The binder covered a surface made of two helical stretches, the strand between them and a few adjoining loop residues. The target was a predicted Fe-Mo cluster-binding protein of the NifX family from Butyrivibrio, possibly a single domain of it, and the binder was a 123-residue nanobody. Nothing was tested at the bench, so every structure and effect on binding here is computed.

Target sequence: MKNGAYRVAIASTDNHHVDQHFGRAESFLIVDVDSDGNYEEIEQRFVIPVCEGGYHNGEKLKKGAEGLLDCNFVLAAKIGNGARAELEERGIFAFEIPGRVDESLKKLDSLIKLLDEMNSSAQVSK

Starting nanobody: EVQLVESGGGVVQPGGSLRLSCAASGFTFDYDLSYWYRQAAGIERELIAAIASPLLRRYVDSVKGRFTISRDNSENTMYLQMNSLRAEDTGLYYCARLDLAEDQELTADNGIWGQGTLVTVSS

This is the structural model for those sequences.
């Protein structure tokens, strides 16, 4: 992506598994992935879950996405269409790849590299 | 039992348009990565378009600007709108699905493929 390096927010309860619904996650494991696909855990970022009642869902979704503006991708076990749309408006793409963090990151990296190869001579479609 | 069934192929003149459909059964399209491939006679299948979301769509150069991939999850169907067709677009068109909970490499052994729909572009 950006010189092959990128940042991922991972919806996880234990920082070892991608196991949370994006909207119900209370924290995200933030990792940086280098151009070789190796990763470094940066921080655990605590958030107010965006799918709680009370405050209007649209505003919570917006704030949730704004809390991840430094990230390029999100990994979650599940993510709803509304949350995905808010992230995508900000250039953040979410993928549902549950499992061990290390395995899910390998899957994501392979996917990103495939999409980048297709897009290497592509112009951003409108 | 998981299936993909392509339809919408046919014979068209150069410059014409076709819309291919890929109907899924036994699973639902979601935000999984889905593909269109094509295969001309005597050539290996080539990936031509991929979709993971309404805003994450990718195309190879040879079809960029002419083809549009999309999904309608309420109809459980993926589409390929093909405009400005050329003779070199002739071939068998397949849809395929990558299950991100499995291996990331789409192969004959671990991927879900349709039977193909034939597109012939000739005068």
């Amino acid at each position: 992506m950006k010189n092959g390096a990128y940042r991922v927010a991972i919806a996880s309860t234990d920082n070892h598994h991608v196991d949370q619904h994006f909207g119900r996650a209370e924290s995200f494991l933030i990792v940086d992935v280098d151009s070789d696909g190796n990763y470094e855990e940066i921080e655990q970022r605590f958030v107010i879950p965006v799918c709680e009642g009370g405050y209007h869902n649209g505003e919570k979704l917006k704030k949730g996405a704004e809390g991840l503006l430094d990230c390029n991708f999100v990994l979650a076990a599940k993510i709803g269409n509304g949350a995905r749309a808010e992230l995508e408006e900000r250039g953040i793409f979410a993928f549902e790849i549950p499992g061990r963090v290390d395995e899910s990151l390998k899957k994501l990296d392979s996917l990103i590299k495939l999409l980048d190869e297709m897009n290497s001579s592509a112009q951003v479609s409108k | 039992e998981v299936q993909l069934v392509e339809s919408g192929g046919g014979v068209v003149q150069p410059g014409g348009s076709l819309r291919l459909s890929c109907a899924a059964s036994g699973f639902t399209f979601d935000y999984d990565l889905s593909y269109w491939y094509r295969q001309a006679a005597g050539i290996e299948r080539e990936l031509i378009a991929a979709i993971a979301s309404p805003l994450l769509r990718r195309y190879v150069d040879s079809v960029k600007g002419r083809f549009t991939i999309s999904r309608d999850n309420s109809e459980n169907t993926m589409y390929l709108q093909m405009n400005s067709l050329r003779a070199e677009d002739t071939g068998l068109y397949y849809c395929a699905r990558l299950d991100l909970a499995e291996d990331q490499e789409l192969t004959a052994d671990n991927g879900i493929w349709g039977q193909g729909t034939l597109v012939t572009v000739s005068s």

Residues were numbered sequentially along each chain, not by an antibody scheme. Each round mutated the working design, meaning the best variant so far, and was judged against it.

## Round 1: Ala52Leu/Arg58Met

For the Ala52Leu/Arg58Met variant, predicted affinity declined. Both mutations lay in CDR2, one adding bulk and the other removing a positive charge. Neither the starting nanobody nor the variant could be placed reliably on the target, so contacts could not explain the loss.

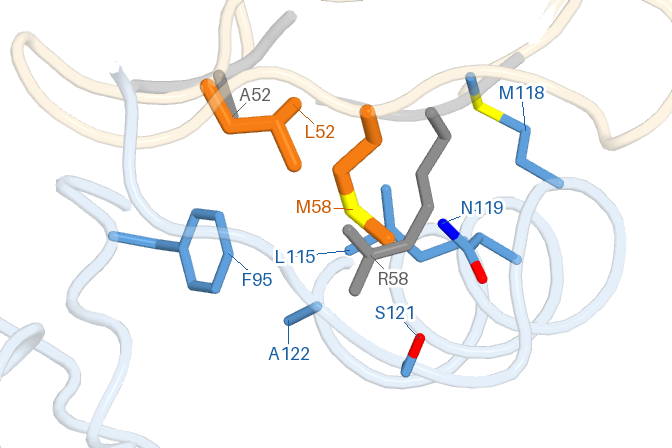
Ala52Leu/Arg58Met, with old side chains in gray, new ones in orange and target residues, including Phe95, Leu115 and Met118, in blue. These views use one predicted model apiece and draw its polar contacts as dashes; only those that persist from model to model count as bonds in the text.

## Round 2: Arg58Val

Following Arg58Val, the complex was predicted to be less stable. A short, branched hydrocarbon replaced a long, charged side chain in CDR2. The binding geometry stayed uncertain, leaving open whether length or charge mattered.

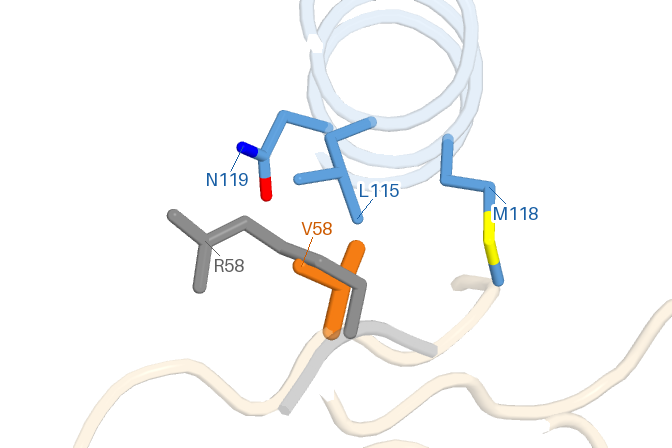
Arg58Val beside target Leu115, Met118 and Asn119.

## Round 3: Tyr59Asp/Leu100Glu

The Tyr59Asp/Leu100Glu change decreased the binder's computed affinity. Carboxylates replaced an aromatic ring in CDR2 and a hydrophobic side chain in CDR3. Charges are costly to bury, but no dependable model showed whether either was buried.

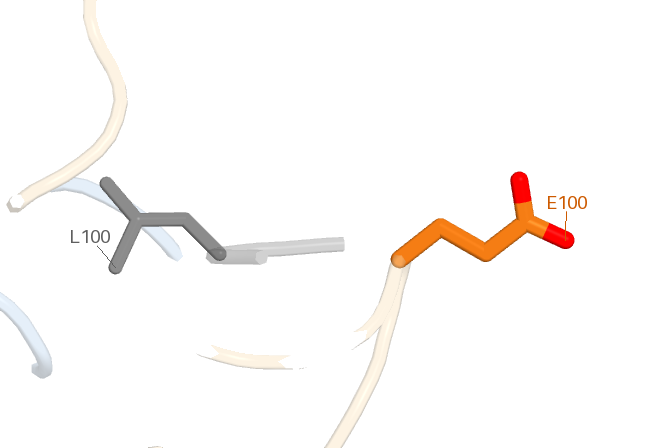
Leu100Glu, with the old binder overlaid on the new pose and no target residue near enough to draw.

## Round 4: Leu56Val

The modelled interface for Leu56Val was likely worse than that of the working design. This CDR2 side chain stayed hydrophobic but lost a carbon and some reach. With the placement still unresolved, no particular contact could be blamed.

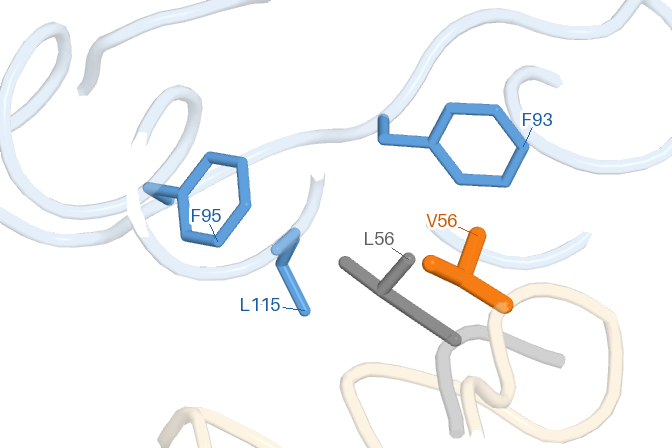
Leu56Val beside target Phe93, Phe95 and Leu115.

## Round 5: Tyr35Gly/Ser53Ile

With Tyr35Gly/Ser53Ile applied, binding was expected to be reduced. CDR1 lost an aromatic ring, and CDR2 traded a small hydroxyl for a branched hydrocarbon. There was again no trustworthy geometry to interpret, and the starting nanobody remained the working design.

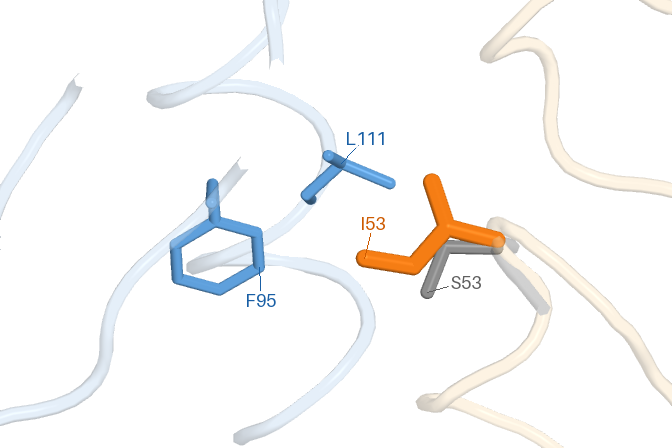
Ser53Ile near target Phe95 and Leu111, with the old binder overlaid on the new pose.

## Round 6: Leu106Val

Next came Leu106Val, which improved predicted binding. The nanobody now took a well-defined position, with Val106 of CDR3 resting against Lys107, Ser110 and Leu111 on a target helix. Leucine and valine are both hydrophobic, so the gain probably came from shape, with the shorter side chain letting the loop sit closer to the helix. The mutation was carried forward.

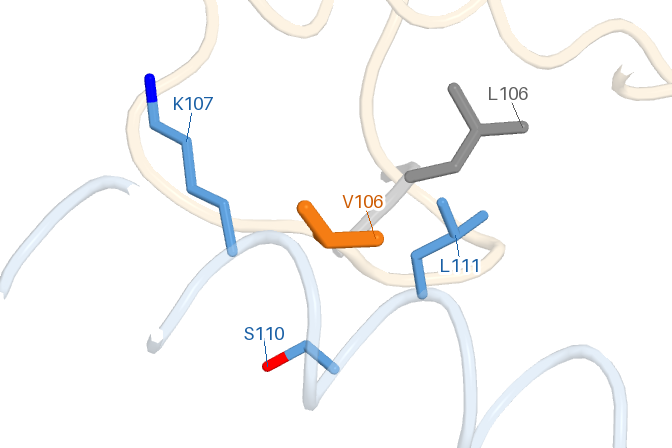
Leu106Val near target Lys107, Ser110 and Leu111, with the old binder overlaid on the new pose.

## Round 7: Tyr31Phe/Ser53Ile

For the Tyr31Phe/Ser53Ile variant, predicted affinity fell sharply. In the working design, Tyr31 of CDR1 lay against target Asn81 and Arg84, while Ser53 of CDR2 hydrogen-bonded to target Glu88. The variant lacked both hydroxyls and could no longer be placed reliably. An isoleucine side chain cannot donate that hydrogen bond, which may have contributed, though the two mutations were not separated.

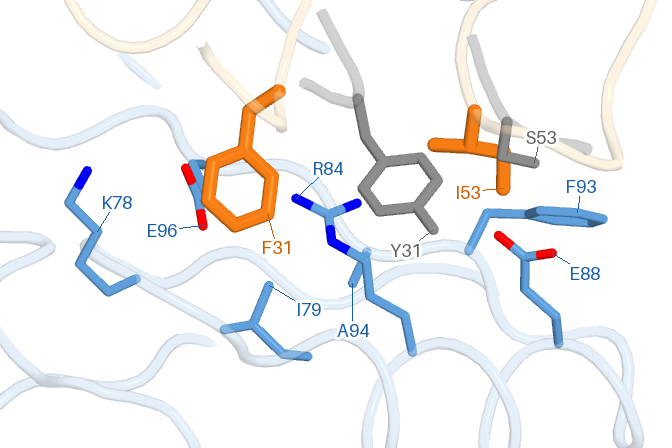
Tyr31Phe/Ser53Ile overlaid on the earlier design's pose, near target residues including Arg84, Glu88 and Phe93.

## Round 8: Ser53Asp/Leu55Thr

Following Ser53Asp/Leu55Thr, the modelled complex was far less stable. Both original CDR2 residues had engaged target Glu88, Ser53 by a hydrogen bond and Leu55 by packing, whereas the variant had no settled orientation. Aspartate would put a negative charge beside that glutamate, a plausible but unisolated cause. The working design still carried only Leu106Val.

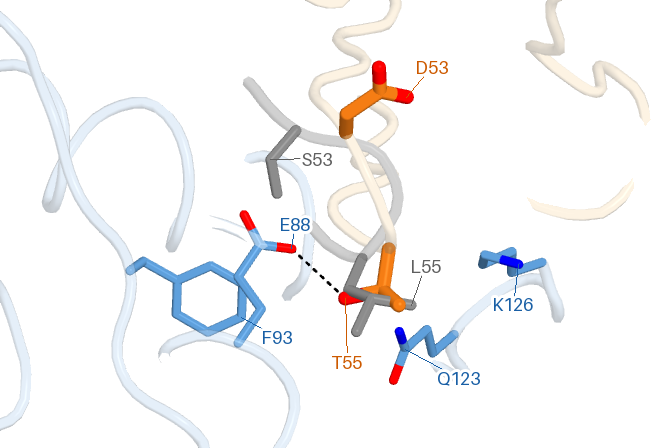
Ser53Asp/Leu55Thr with target Glu88, Phe93, Gln123 and Lys126.

## Round 9: Arg58Lys/Asp103Thr

The Arg58Lys/Asp103Thr change increased the binder's computed affinity. In CDR2, Lys58 kept arginine's charge and its packing against target Leu115 and Met118, but not the contact with Ser120. In CDR3, Asp103 had only grazed target Lys107, whereas Thr103 hydrogen-bonded to it through the binder's backbone.

Elsewhere, binder Tyr37 met target Val124, binder Glu44 formed a salt bridge with target Lys126, and the backbone of binder Leu55 bonded to target Glu88. This round alone could not divide the credit, and both mutations were kept.

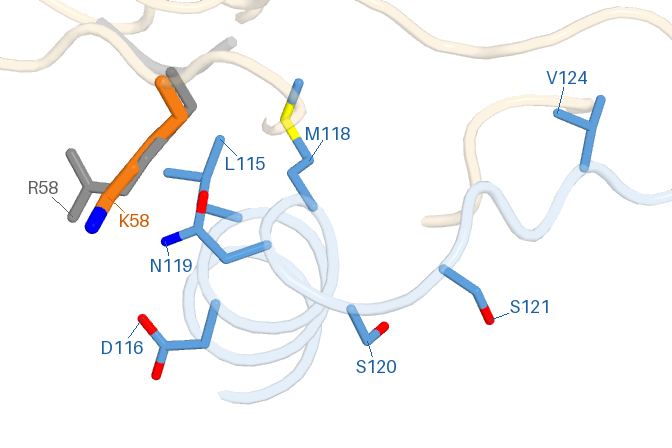
Arg58Lys among target residues including Leu115, Met118 and Ser120.

## Round 10: Pro54Gly/Leu55Thr

The modelled interface for Pro54Gly/Leu55Thr was likely better than that of the working design. Pro54 in CDR2 had scarcely reached target Glu88, but Gly54 made a backbone hydrogen bond to it. Thr55 retained leucine's backbone bond to Glu88 and replaced its packing with a side-chain hydrogen bond. Glycine has the backbone NH that proline lacks and threonine adds a hydroxyl, so together they probably surrounded the carboxylate with donors.

Binder Ser53 also gained a hydrogen bond to target Arg84 and contact with Phe93, and binder Leu47 reached target Leu114. The new Tyr37 and Glu44 contacts disappeared, as did one between binder Ala101 and target Pro98. Both mutations were carried forward. Leu55Thr had also featured in round 8, which pointed suspicion there toward Ser53Asp.

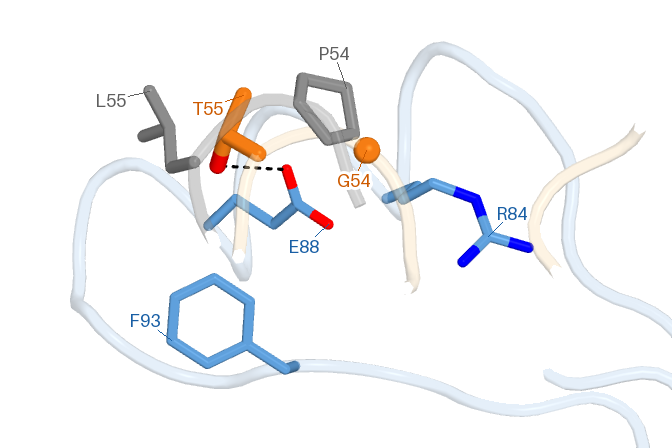
Pro54Gly/Leu55Thr beside target Arg84, Glu88 and Phe93.

## Round 11: Thr107Val

With Thr107Val applied to the binder, binding was expected to weaken. This CDR3 threonine had just brushed target Leu114, and valine made no consistent target contact. So small a difference did not explain the result, although the hydroxyl may have helped shape the loop.

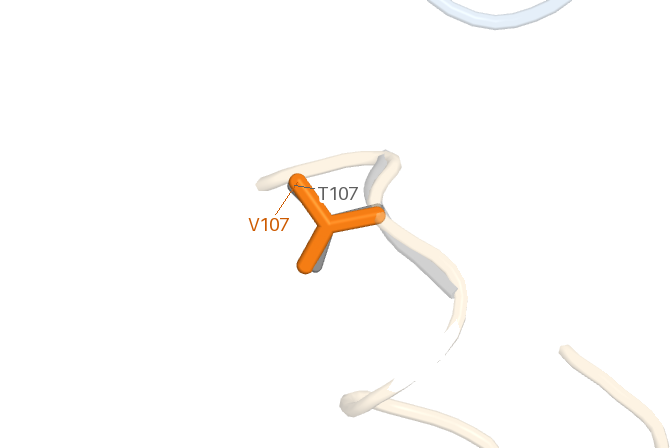
Binder Thr107Val, with no target residue near enough to draw.

## Round 12: Gly54Asn/Val106Asn

This round tried Gly54Asn/Val106Asn, which greatly worsened predicted binding. Gly54 had bonded to target Glu88 and Val106 had nestled against target Lys107, Ser110 and Leu111, but the variant had no dependable placement. Asparagine could have crowded the CDR2 turn, put a polar amide into the CDR3 packing site, or both.

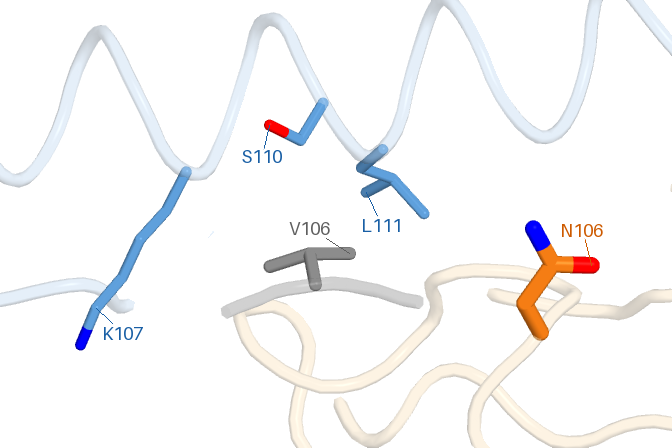
Val106Asn overlaid on the earlier design's pose, beside target Lys107, Ser110 and Leu111.

## Round 13: Leu100Met/Val106Thr

For the Leu100Met/Val106Thr variant, predicted affinity dropped steeply. In CDR3, Met100 kept leucine's contact with target Ile97 and its backbone bond to Lys107, but left Phe95 to lie against Lys107 and Leu111. Thr106 held none of valine's contacts. Binder Thr103 lost its bond to target Lys107, while binder Thr55 gained packing against target Glu88. Threonine is close to valine in shape, so its polarity was a suspect, but the methionine may have shared the blame.

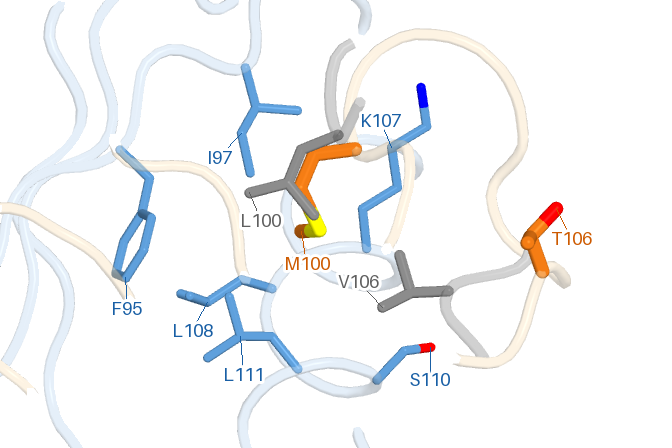
Leu100Met/Val106Thr among target residues including Phe95, Ile97, Lys107 and Leu111.

## Round 14: Val106Asn

Following Val106Asn alone, the complex was predicted to be much less stable. Asn106 made no lasting contact where valine had met target Lys107, Ser110 and Leu111, and the backbone bond from binder Thr103 to target Lys107 went too. This mutation was thus enough for a large loss without Gly54Asn. A compact nonpolar residue here seemed to anchor the neighbouring stretch of CDR3.

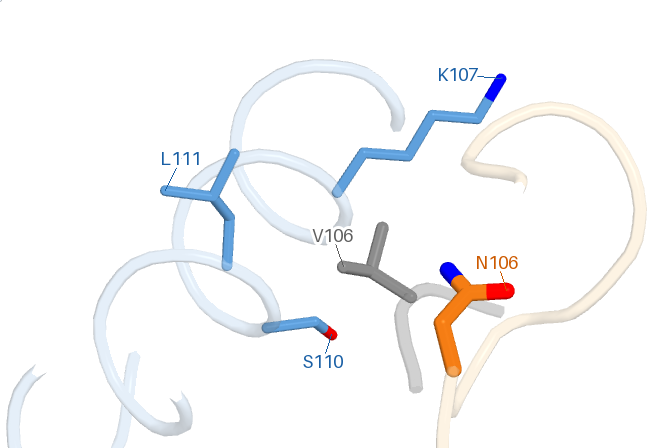
Val106Asn beside target Lys107, Ser110 and Leu111.

## Round 15: Ser53Lys/Ala101Gln

The Ser53Lys/Ala101Gln change greatly decreased computed affinity. Ser53 had hydrogen-bonded to target Arg84, Glu88 and the backbone of Ala94 while touching Phe93 and Phe95. Lys53 exchanged all this for a salt bridge with target Glu96. In CDR3, Gln101 gave up alanine's backbone bond to target Lys107, instead bonding to the backbone of Glu96 and lying against Pro98.

Binder Tyr31 lost target Asn81 and Arg84, and binder Ala52 lost target Phe95, although binder Thr55 gained packing against target Glu88. The longer side chains probably displaced the loops, and neither was carried forward.

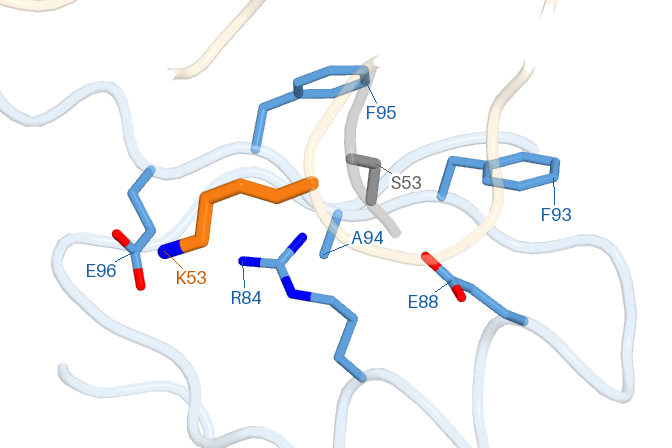
Ser53Lys among target residues including Arg84, Glu88, Phe95 and Glu96.

## Round 16: Thr103Asp

The modelled interface for Thr103Asp was likely worse than that of the working design. Restoring the starting residue in CDR3 reduced the backbone bond with target Lys107 to a glancing contact, and binder Leu33 parted from target Leu111. Although aspartate might seem a natural partner for lysine, threonine appeared to position the backbone better. This suggested that Asp103Thr had contributed in round 9, and Thr103 stayed.

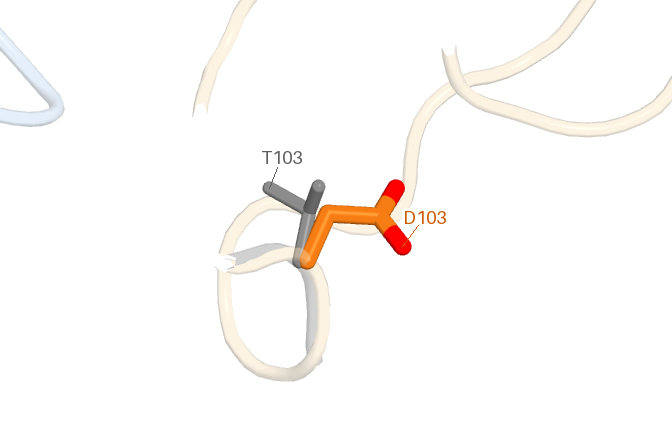
Thr103Asp, with no target residue near enough to draw.

## The best design and the target's preferences

The best variant was the working design from round 10, carrying Pro54Gly/Leu55Thr/Arg58Lys/Asp103Thr/Leu106Val. It ranked far above the start and had a confidently predicted interface.

Final nanobody: EVQLVESGGGVVQPGGSLRLSCAASGFTFDYDLSYWYRQAAGIERELIAAIASGTLRKYVDSVKGRFTISRDNSENTMYLQMNSLRAEDTGLYYCARLDLAETQEVTADNGIWGQGTLVTVSS

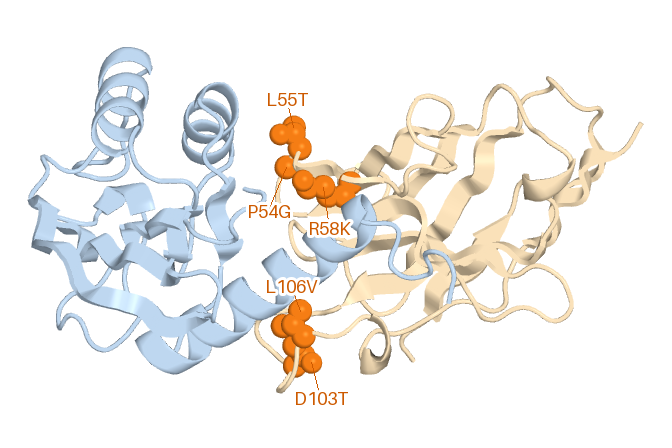
The whole final complex, with the target in pale blue, the binder in pale orange and side chains that differ from the start as orange spheres.

The predictions favored small hydrogen-bond donors around target Glu88, supplied by binder Ser53, Gly54 and Thr55, with Tyr31 engaging target Asn81 and Arg84 nearby. On the other helix they favored a compact hydrophobic residue at binder position 106, and a CDR3 whose backbone at Leu100, Ala101 and Thr103 could bond to target Lys107.

Nonpolar contacts completed the interface. Binder Ala52, Leu56 and Leu100 together covered target Phe93, Phe95 and Ile97. Binder Leu33, Leu47, Ala50, Val60 and the long side chain of Lys58 covered target Leu111, Leu114, Leu115 and Met118.

The predictions disfavored a polar residue or the larger leucine at binder position 106, aspartate at 103 and valine at 107, as well as valine at 56 or 58 in the starting background. Every variant with a bulkier or charged residue in place of Ser53 also fared worse, though each carried a second mutation.